# Changes to a minibinder against an ImmA/IrrE metallo-endopeptidase

The target was an ImmA/IrrE family metallo-endopeptidase from Burkholderiales.

Target sequence: MNEPNQRYEFKGIRVSRLNAATIQQRAKRFGQIMKIGRRTRYEMAHFIERLSDYKICIDPVADEEWLFVTDGICTPEDLTIRMPESTYQRMCAGDQEAIGLLFHELGHLMLAHKAVLHNERSAPASPEEDAEWQADAFATCVLARMKLPEIGQLSFNFHYG

Starting binder: MPEFNPNDAVYIEKYEDGSYTISLVDQITGEVLETIDVNNVEEAREVLAEYKGWYIHYFPRKKKKQ

Structure prediction before any mutation:
């Protein structure tokens, strides 16, 4: 038996498959509509205001009330993204990691993430069915429009303390 | 410790009195699998430490049931 004990381990909910090319196209369209470019990093407060024109709310939560279960929370039902107040302030100041978090959470909204029943045993699970993988792919494409590094590269350098 | 299931989500309801209800929900069927009531943010953090990596729905400012 040369079959390893490896199945894809989901990081988030299982969703309808989207390949990288489709996500790239949706991220490009989002960036065009929202006028995202390298200046956006330095005007994030104005970018947040533009999101409200599309009914999308960024709701900072006081740090002492933050639950720490995750770095950010997307609630698609009310089009609201929540993050700690300190993260929100870093995002408005142009912090690359905080900006990356925002676009990861926006990925959930823009890709319409909704759990799907998958009881097929003939098709192996893949990262293209993982909402967290898809949101990271979306965010990476948007960050590239801003000349910012990929999501994984943003967080790597802060693990050596 | 619950095992991660990509079809399940954690619903967090924060009430005006500072208490929380934390529910494990099957998102496909809508079935509430578990519910835990806690009185403050510190207790909520303790419960939620076991659910890191799970999909989270957070609903602040809920009114208590009549």
């Amino acid at each position: 038996m040369n079959e390893p004990n490896q199945r894809y381990e989901f990081k988030g909910i299982r969703v309808s498959r989207l390949n990288a090319a489709t996500i790239q196209q949706r991220a490009k369209r989002f960036g065009q509509i929202m006028k995202i470019g390298r200046r956006t990093r330095y005007e994030m407060a104005h970018f947040i205001e533009r999101l409200s024109d599309y009914k999308i709310c960024i709701d900072p939560v006081a740090d002492e009330e933050w639950l720490f279960v995750t770095d950010g929370i997307c609630t698609p039902e009310d089009l609201t993204i929540r993050m700690p107040e300190s993260t929100y302030q870093r995002m408005c100041a142009g912090d690359q990691e905080a900006i990356g978090l925002l676009f990861h959470e926006l990925g959930h909204l823009m890709l319409a993430h909704k759990a799907v029943l998958h009881n097929e045993r003939s098709a192996p699970a893949s990262p293209e069915e993982d909402a967290e993988w898809q949101a990271d792919a979306f965010a990476t494409c948007v960050l590239a429009r801003m000349k910012l590094p990929e999501i994984g590269q943003l967080s790597f350098n802060f693990h050596y303390g | 410790m619950p095992e991660f299931n990509p079809n399940d989500a954690v619903y967090i309801e924060k009430y005006e009195d500072g208490s929380y209800t934390i529910s494990l929900v099957d998102q496909i069927t809508g079935e509430v699998l578990e519910t835990i009531d806690v009185n403050n943010v510190e207790e909520a953090r303790e419960v939620l430490a076991e659910y890191k990596g799970w999909y989270i729905h957070y609903f602040p400012r809920k009114k208590k049931k009549q």

Nothing was measured in a lab: structures were predicted, and each effect was judged from the modelled interface.

## The binder's loops, strands and helix

Step 1. With Pro6Tyr, Ile28Val and Tyr55Arg in the loops and His57Gln in strand 4, the binder was expected to bind less tightly. Neither it nor the starting design could be placed reliably on the target, so contacts offered no explanation. The starting design remained the incumbent, the best so far.

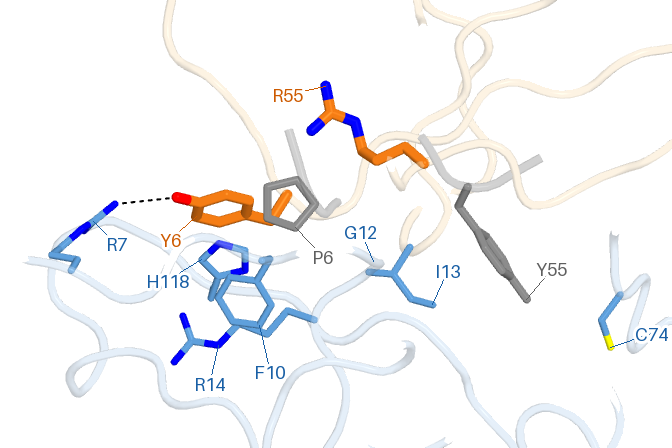
Pro6Tyr and Tyr55Arg (old side chains gray, new ones orange), with target residues including Phe10, Ile13 and Arg14 in blue. Dashes in these pictures mark polar contacts in a single prediction; the text follows the consensus of the predictions, so the two can differ.

Step 2. After Ile12Leu and Lys14Arg in strand 1, the modelled interface was plausibly less stable. Both changes were chemically conservative, and the binder's placement stayed too uncertain to interpret. They were dropped.

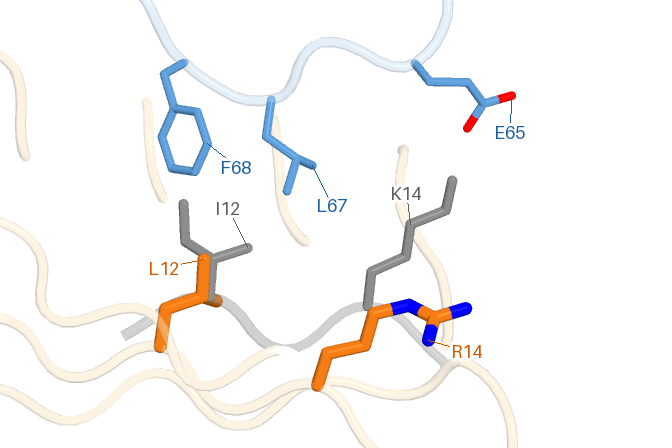
Ile12Leu and Lys14Arg, with target Glu65, Leu67 and Phe68.

Step 3. The predicted consequence of His57Arg was strengthened binding. The binder now settled into a defined position, its Arg57 forming a salt bridge with target Glu77. The long, positively charged side chain may have helped anchor strand 4. This became the incumbent.

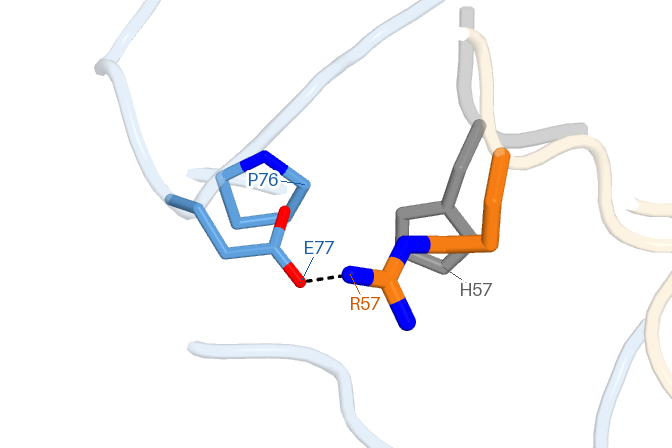
His57Arg, with target Pro76 and Glu77.

Step 4. With Arg45Lys in the helix, the binder was expected to bind less tightly. The arginine had hydrogen-bonded to the backbone of target Asp63, Glu64 and Trp66 and rested against Leu67 and Phe68. With lysine, the placement became uncertain, suggesting that charge alone could not replace arginine's branched array of hydrogen-bond donors. Arginine stayed.

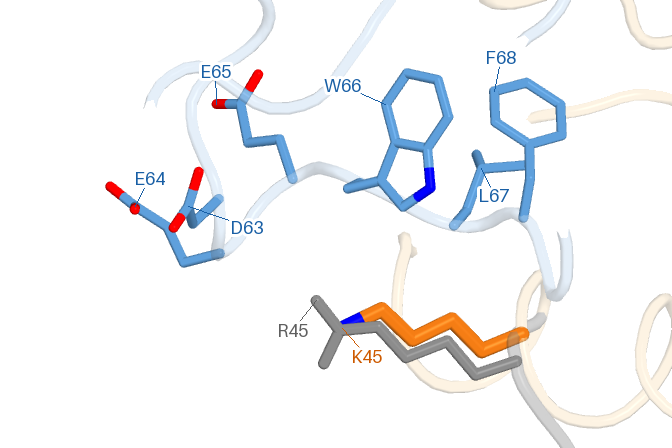
Arg45Lys, with the target stretch from Asp63 to Phe68.

Step 5. After Lys14Leu and Tyr55Trp, the predicted interface was plausibly less stable. Binder Lys14 had formed a salt bridge with target Glu65, and binder Tyr55 had leaned on target Ile13; the variant had no dependable placement. Lost charge or added bulk could have been responsible, and neither change was kept.

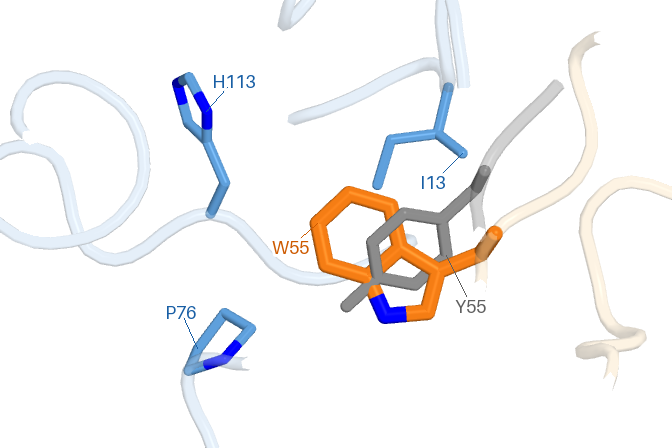
Tyr55Trp, with target Ile13, Pro76 and His113.

Step 6. The computed consequence of Ile56Tyr and Arg57Val was weakened binding. These strand 4 positions had packed against target Val69 and paired with target Glu77, respectively. The variant lost its defined position, perhaps because tyrosine was too bulky or valine lacked arginine's reach and polarity. The incumbent stood.

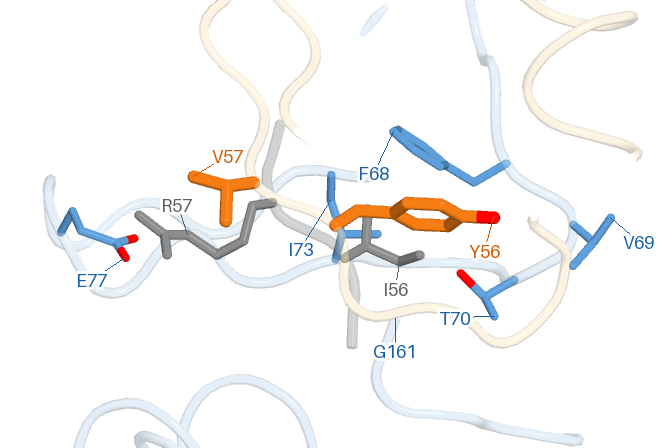
Ile56Tyr and Arg57Val, with target Val69, Ile73 and Glu77.

Step 7. With Pro6Ile, Ile12Gln, Leu48Val and Ile56Val, the binder was expected to bind far less tightly. The original side chains had covered nonpolar target residues: Pro6 met Phe10, Ile12 and Leu48 met Leu67, and Leu48 and Ile56 met Val69. The variant could not be placed reliably and was discarded. Poorer hydrophobic packing was a possible cause, though no single change could be blamed.

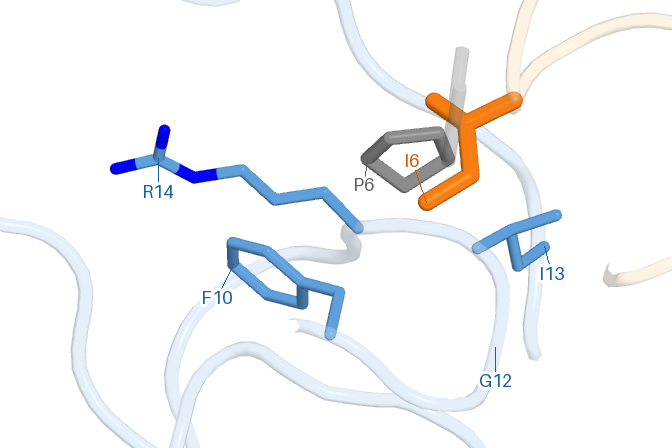
Pro6Ile, with target Phe10, Gly12, Ile13 and Arg14.

## Strand 4 and the flanking loops

Step 8. After the loop changes Ile28Val and Tyr55Ser, the modelled interface was plausibly more stable. Packing against target Leu117 and Ile13, respectively, dwindled to glancing contact. Elsewhere, binder Asn7 gained a hydrogen bond to target Arg121 and binder Arg57 settled against target Thr75 and Pro76, while binder Arg45 lost its bond to target Asp63. The smaller side chains may have let the binder reseat. Both were kept.

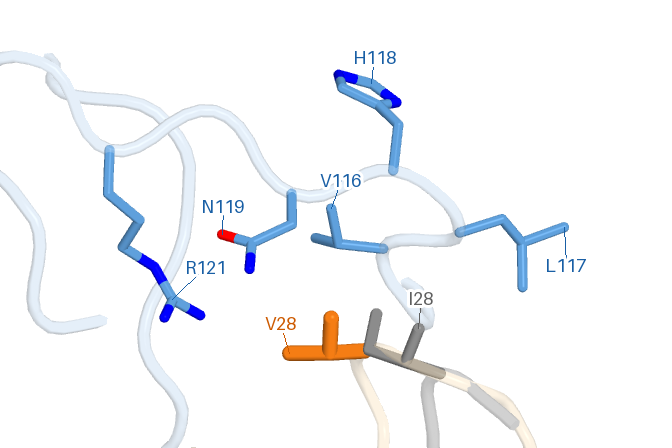
Ile28Val, with target Val116, Leu117, Asn119 and Arg121.

Step 9. The predicted consequence of Arg57Lys was greatly weakened binding. Arginine had lain against target Thr75 and Pro76, paired with Glu77 and hydrogen-bonded to the His113 backbone. Lysine left the binder without a clear position, so arginine's shape and hydrogen bonding probably mattered beyond its charge. Arginine was retained.

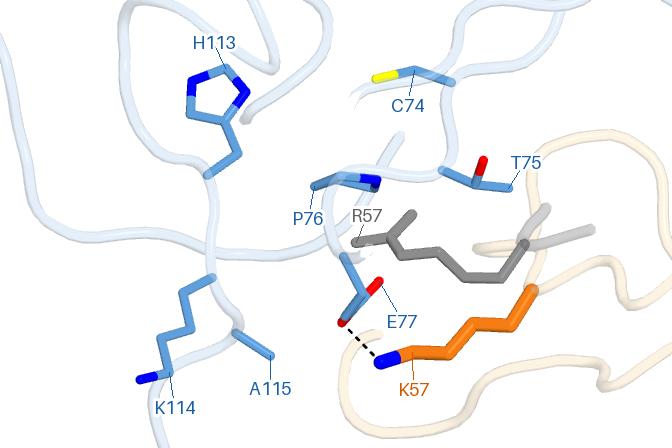
Arg57Lys, with target Thr75, Pro76, Glu77 and His113.

Step 10. With Phe59Tyr in strand 4, the binder was expected to bind more tightly. The ring stayed against target Thr75 and now also reached Asp78. A hydroxyl plausibly suited this polar, acidic patch better than a bare ring edge. The change was carried forward.

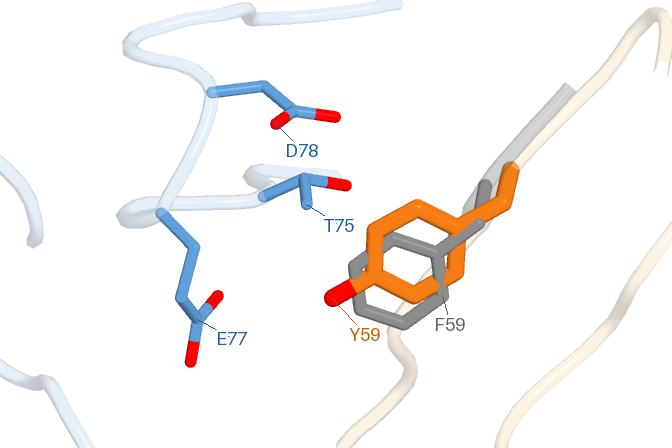
Phe59Tyr, with target Thr75, Glu77 and Asp78.

Step 11. After Ile56Val, the computed interface was plausibly as stable as before. Both side chains packed against target Val69 and Ile73, so isoleucine's extra carbon seemed dispensable. The incumbent kept isoleucine.

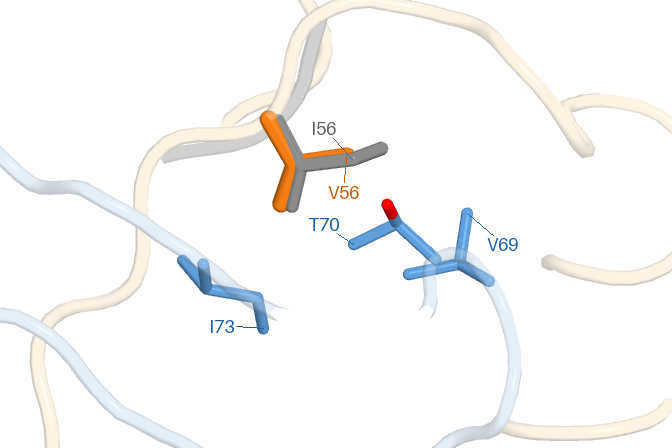
Ile56Val, with target Val69, Thr70 and Ile73.

Step 12. The predicted consequence of Pro6Ile, Tyr20Val, Arg45Leu and Ser55Ile was much weaker binding. Binder Pro6 had fitted against target Phe10 and Ile13, binder Tyr20 in strand 2 had covered target Leu67, and binder Ser55 had only grazed target Ile13. Leucine could not reproduce binder Arg45's hydrogen bonds to the backbone of target Glu64 and Trp66. Any of these changes might have cost the variant its defined placement, and all were dropped.

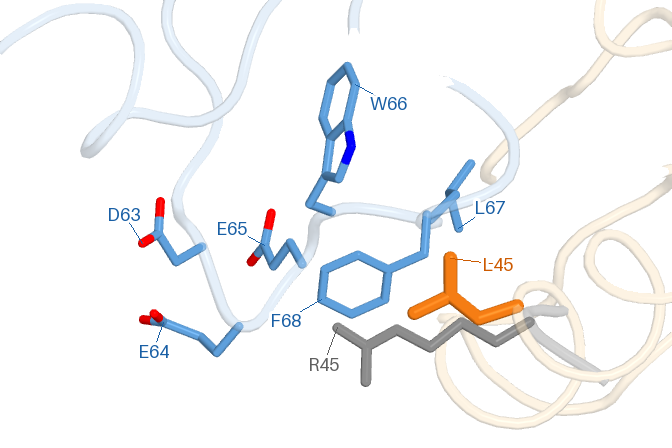
Arg45Leu, laid onto the earlier design's pose, with target Asp63 through Phe68.

Step 13. With Asn7Gly and Arg57Phe, the binder was expected to bind far less tightly. Its loop residue Asn7 had only brushed target Arg14, whereas phenylalanine removed the polar links to target Glu77 and His113. The placement became uncertain. Step 9 made the lost arginine the likelier cause, although glycine might also have loosened the loop. The incumbent stood.

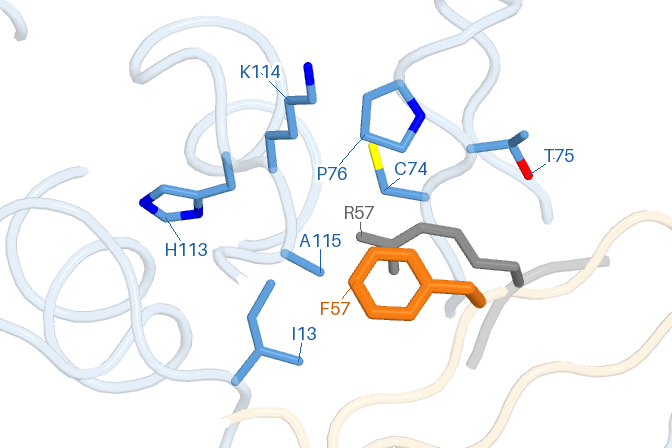
Arg57Phe, with target Cys74, Thr75, Pro76 and His113.

## The rim and the patch around target Val69

Step 14. After Glu13Asp and Pro60Lys, the modelled interface was plausibly more stable. Binder position 13, in strand 1, made no lasting target contact in either form. In strand 4, proline had rested on target Arg82; lysine instead formed a salt bridge with target Asp59, which may have outweighed repulsion from nearby Arg82. Both changes were kept, their effects unseparated.

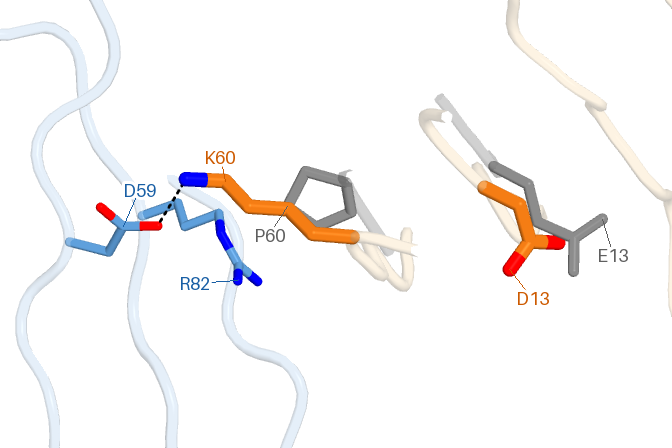
Pro60Lys and Glu13Asp, with target Asp59 and Arg82.

Step 15. The computed consequence of Gln27Glu and Ile56Val was strengthened binding. Binder loop position 27 eased off target Ala115, while neighbouring Val28 gained packing against target Ala115 and Leu117. Binder Val56 added target Thr70 to its partners, and binder Arg57 lost its links to target Glu77 and His113. Since Ile56Val alone had been neutral, the gain perhaps came from Gln27Glu or the combination. Both entered the incumbent.

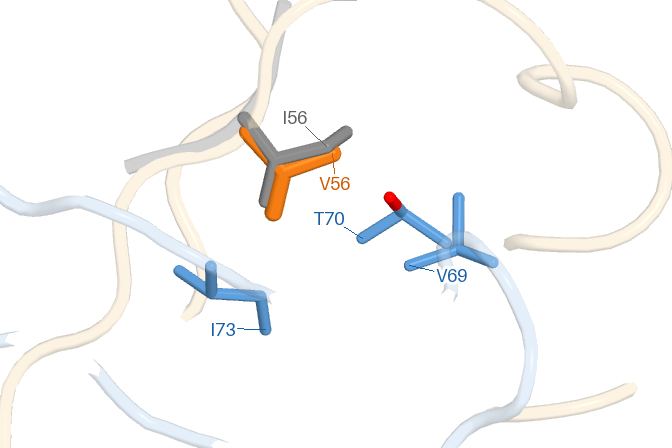
Ile56Val, with target Val69, Thr70 and Ile73.

Step 16. With Met1Pro, Asp8Tyr, Val32Thr and Glu50Pro, the binder was expected to bind more tightly. Its position 8, in strand 1, skimmed target Ile13 before and after, and the others made no steady contact, so direct contacts did not explain the gain. A backbone hydrogen bond appeared between binder Gly53 and target Val69, possibly reflecting a reshaped loop. All four changes were kept.

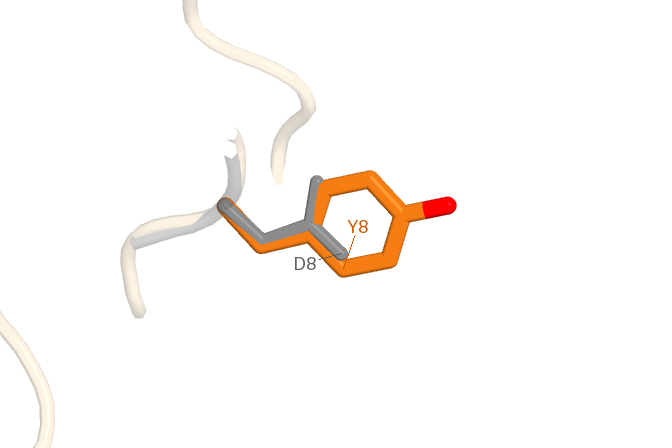
Asp8Tyr, with no target residue close enough to be drawn.

Step 17. After Lys52Arg, the predicted interface was plausibly as stable as before. Either side chain at this loop position made only slight contact with target Phe68 and Val69, apparently leaving arginine little to add. Lysine stayed.

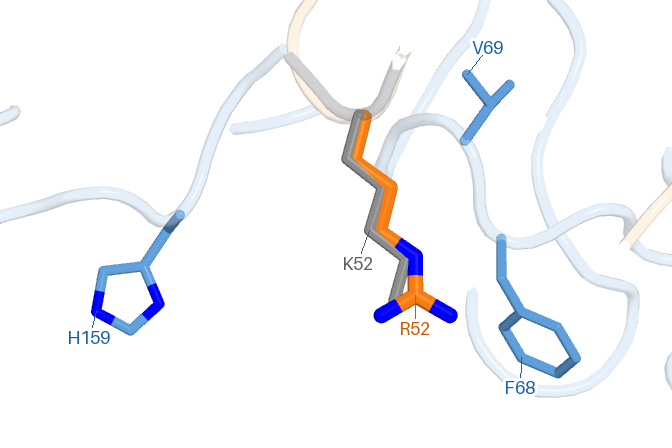
Lys52Arg, with target Phe68, Val69 and His159.

Step 18. The modelled consequence of Val41Ala and Tyr59Leu was greatly weakened binding. In the helix, alanine gave up valine's packing against target Glu65 and merely grazed Leu67. Leucine kept contact with target Thr75 but lost tyrosine's packing against Asp78 and hydrogen bond to Glu77. Binder Gly53 also lost its backbone bond. New packing of binder Ala44 against target Leu67 apparently did not compensate, and the pair was dropped.

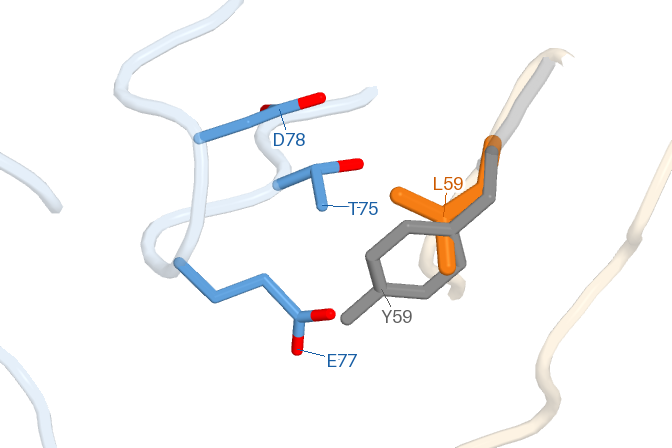
Tyr59Leu, with target Thr75, Glu77 and Asp78.

Step 19. With Gly53Thr, the binder was expected to bind less tightly. The backbone hydrogen bond to target Val69 gave way to a faint contact with target Lys11, and binder Val56 lost its packing against target Thr70. Glycine probably allowed a loop shape that branched threonine disfavored, and it was retained.

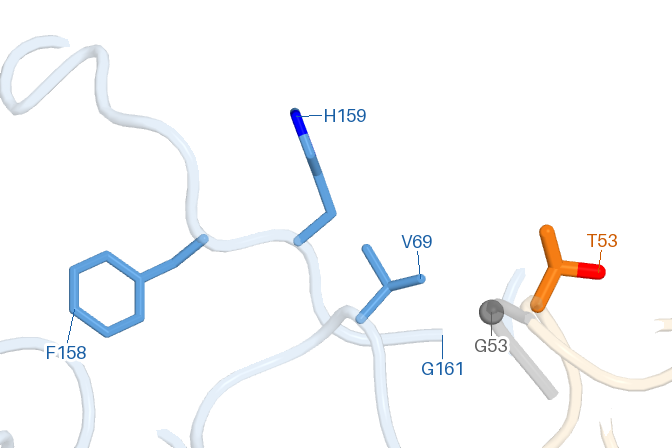
Gly53Thr, with target Val69, Phe158, His159 and Gly161.

## The whole interface

The best design came from step 16 and was predicted to bind far better than the start, with a well-defined interface. It carried Met1Pro, Asp8Tyr, Glu13Asp, Gln27Glu, Ile28Val, Val32Thr, Glu50Pro, Tyr55Ser, Ile56Val, His57Arg, Phe59Tyr and Pro60Lys.

Final binder: PPEFNPNYAVYIDKYEDGSYTISLVDEVTGETLETIDVNNVEEAREVLAPYKGWSVRYYKRKKKKQ

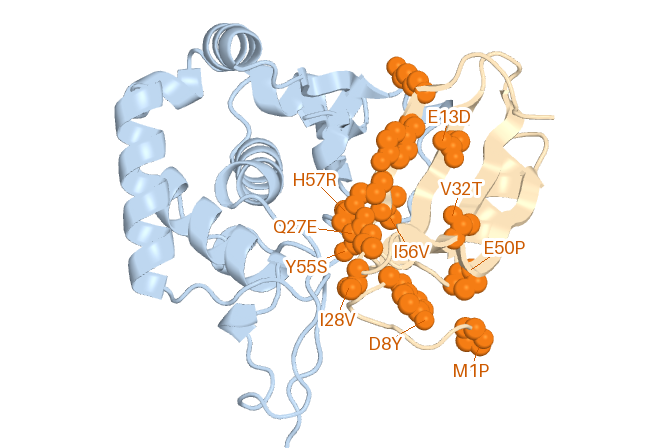
The final complex, with the target pale blue, the binder pale orange and side chains differing from the start as orange spheres.

Along binder strand 4, the predictions favored valine or isoleucine at 56 against target Val69 and Ile73, and arginine at 57, which finally lay against target Thr75 and Pro76 and bonded to the Cys74 backbone. They preferred tyrosine at 59 beside target Glu77 and Asp78 and, less certainly, lysine at 60 facing target Asp59. Binder Tyr58, never varied, engaged target Ile73, Thr75 and Arg82.

Elsewhere, favored designs covered target Leu67 with the nonpolar surfaces of binder Ile12, Tyr20 and Leu48, met target Glu65 with binder Lys14 and Val41, and bonded to the target backbone through binder Arg45 and Gly53. Binder Phe4 and Pro6 covered target Phe10, while binder Val28 met target Ala115 through Leu117.

The predictions argued most directly against replacing binder Arg45 or Arg57, even with lysine, and against threonine at 53. Combined changes also suggested avoiding the loss of binder Pro6, Lys14 or Tyr59, or thinning the packing around target Leu67.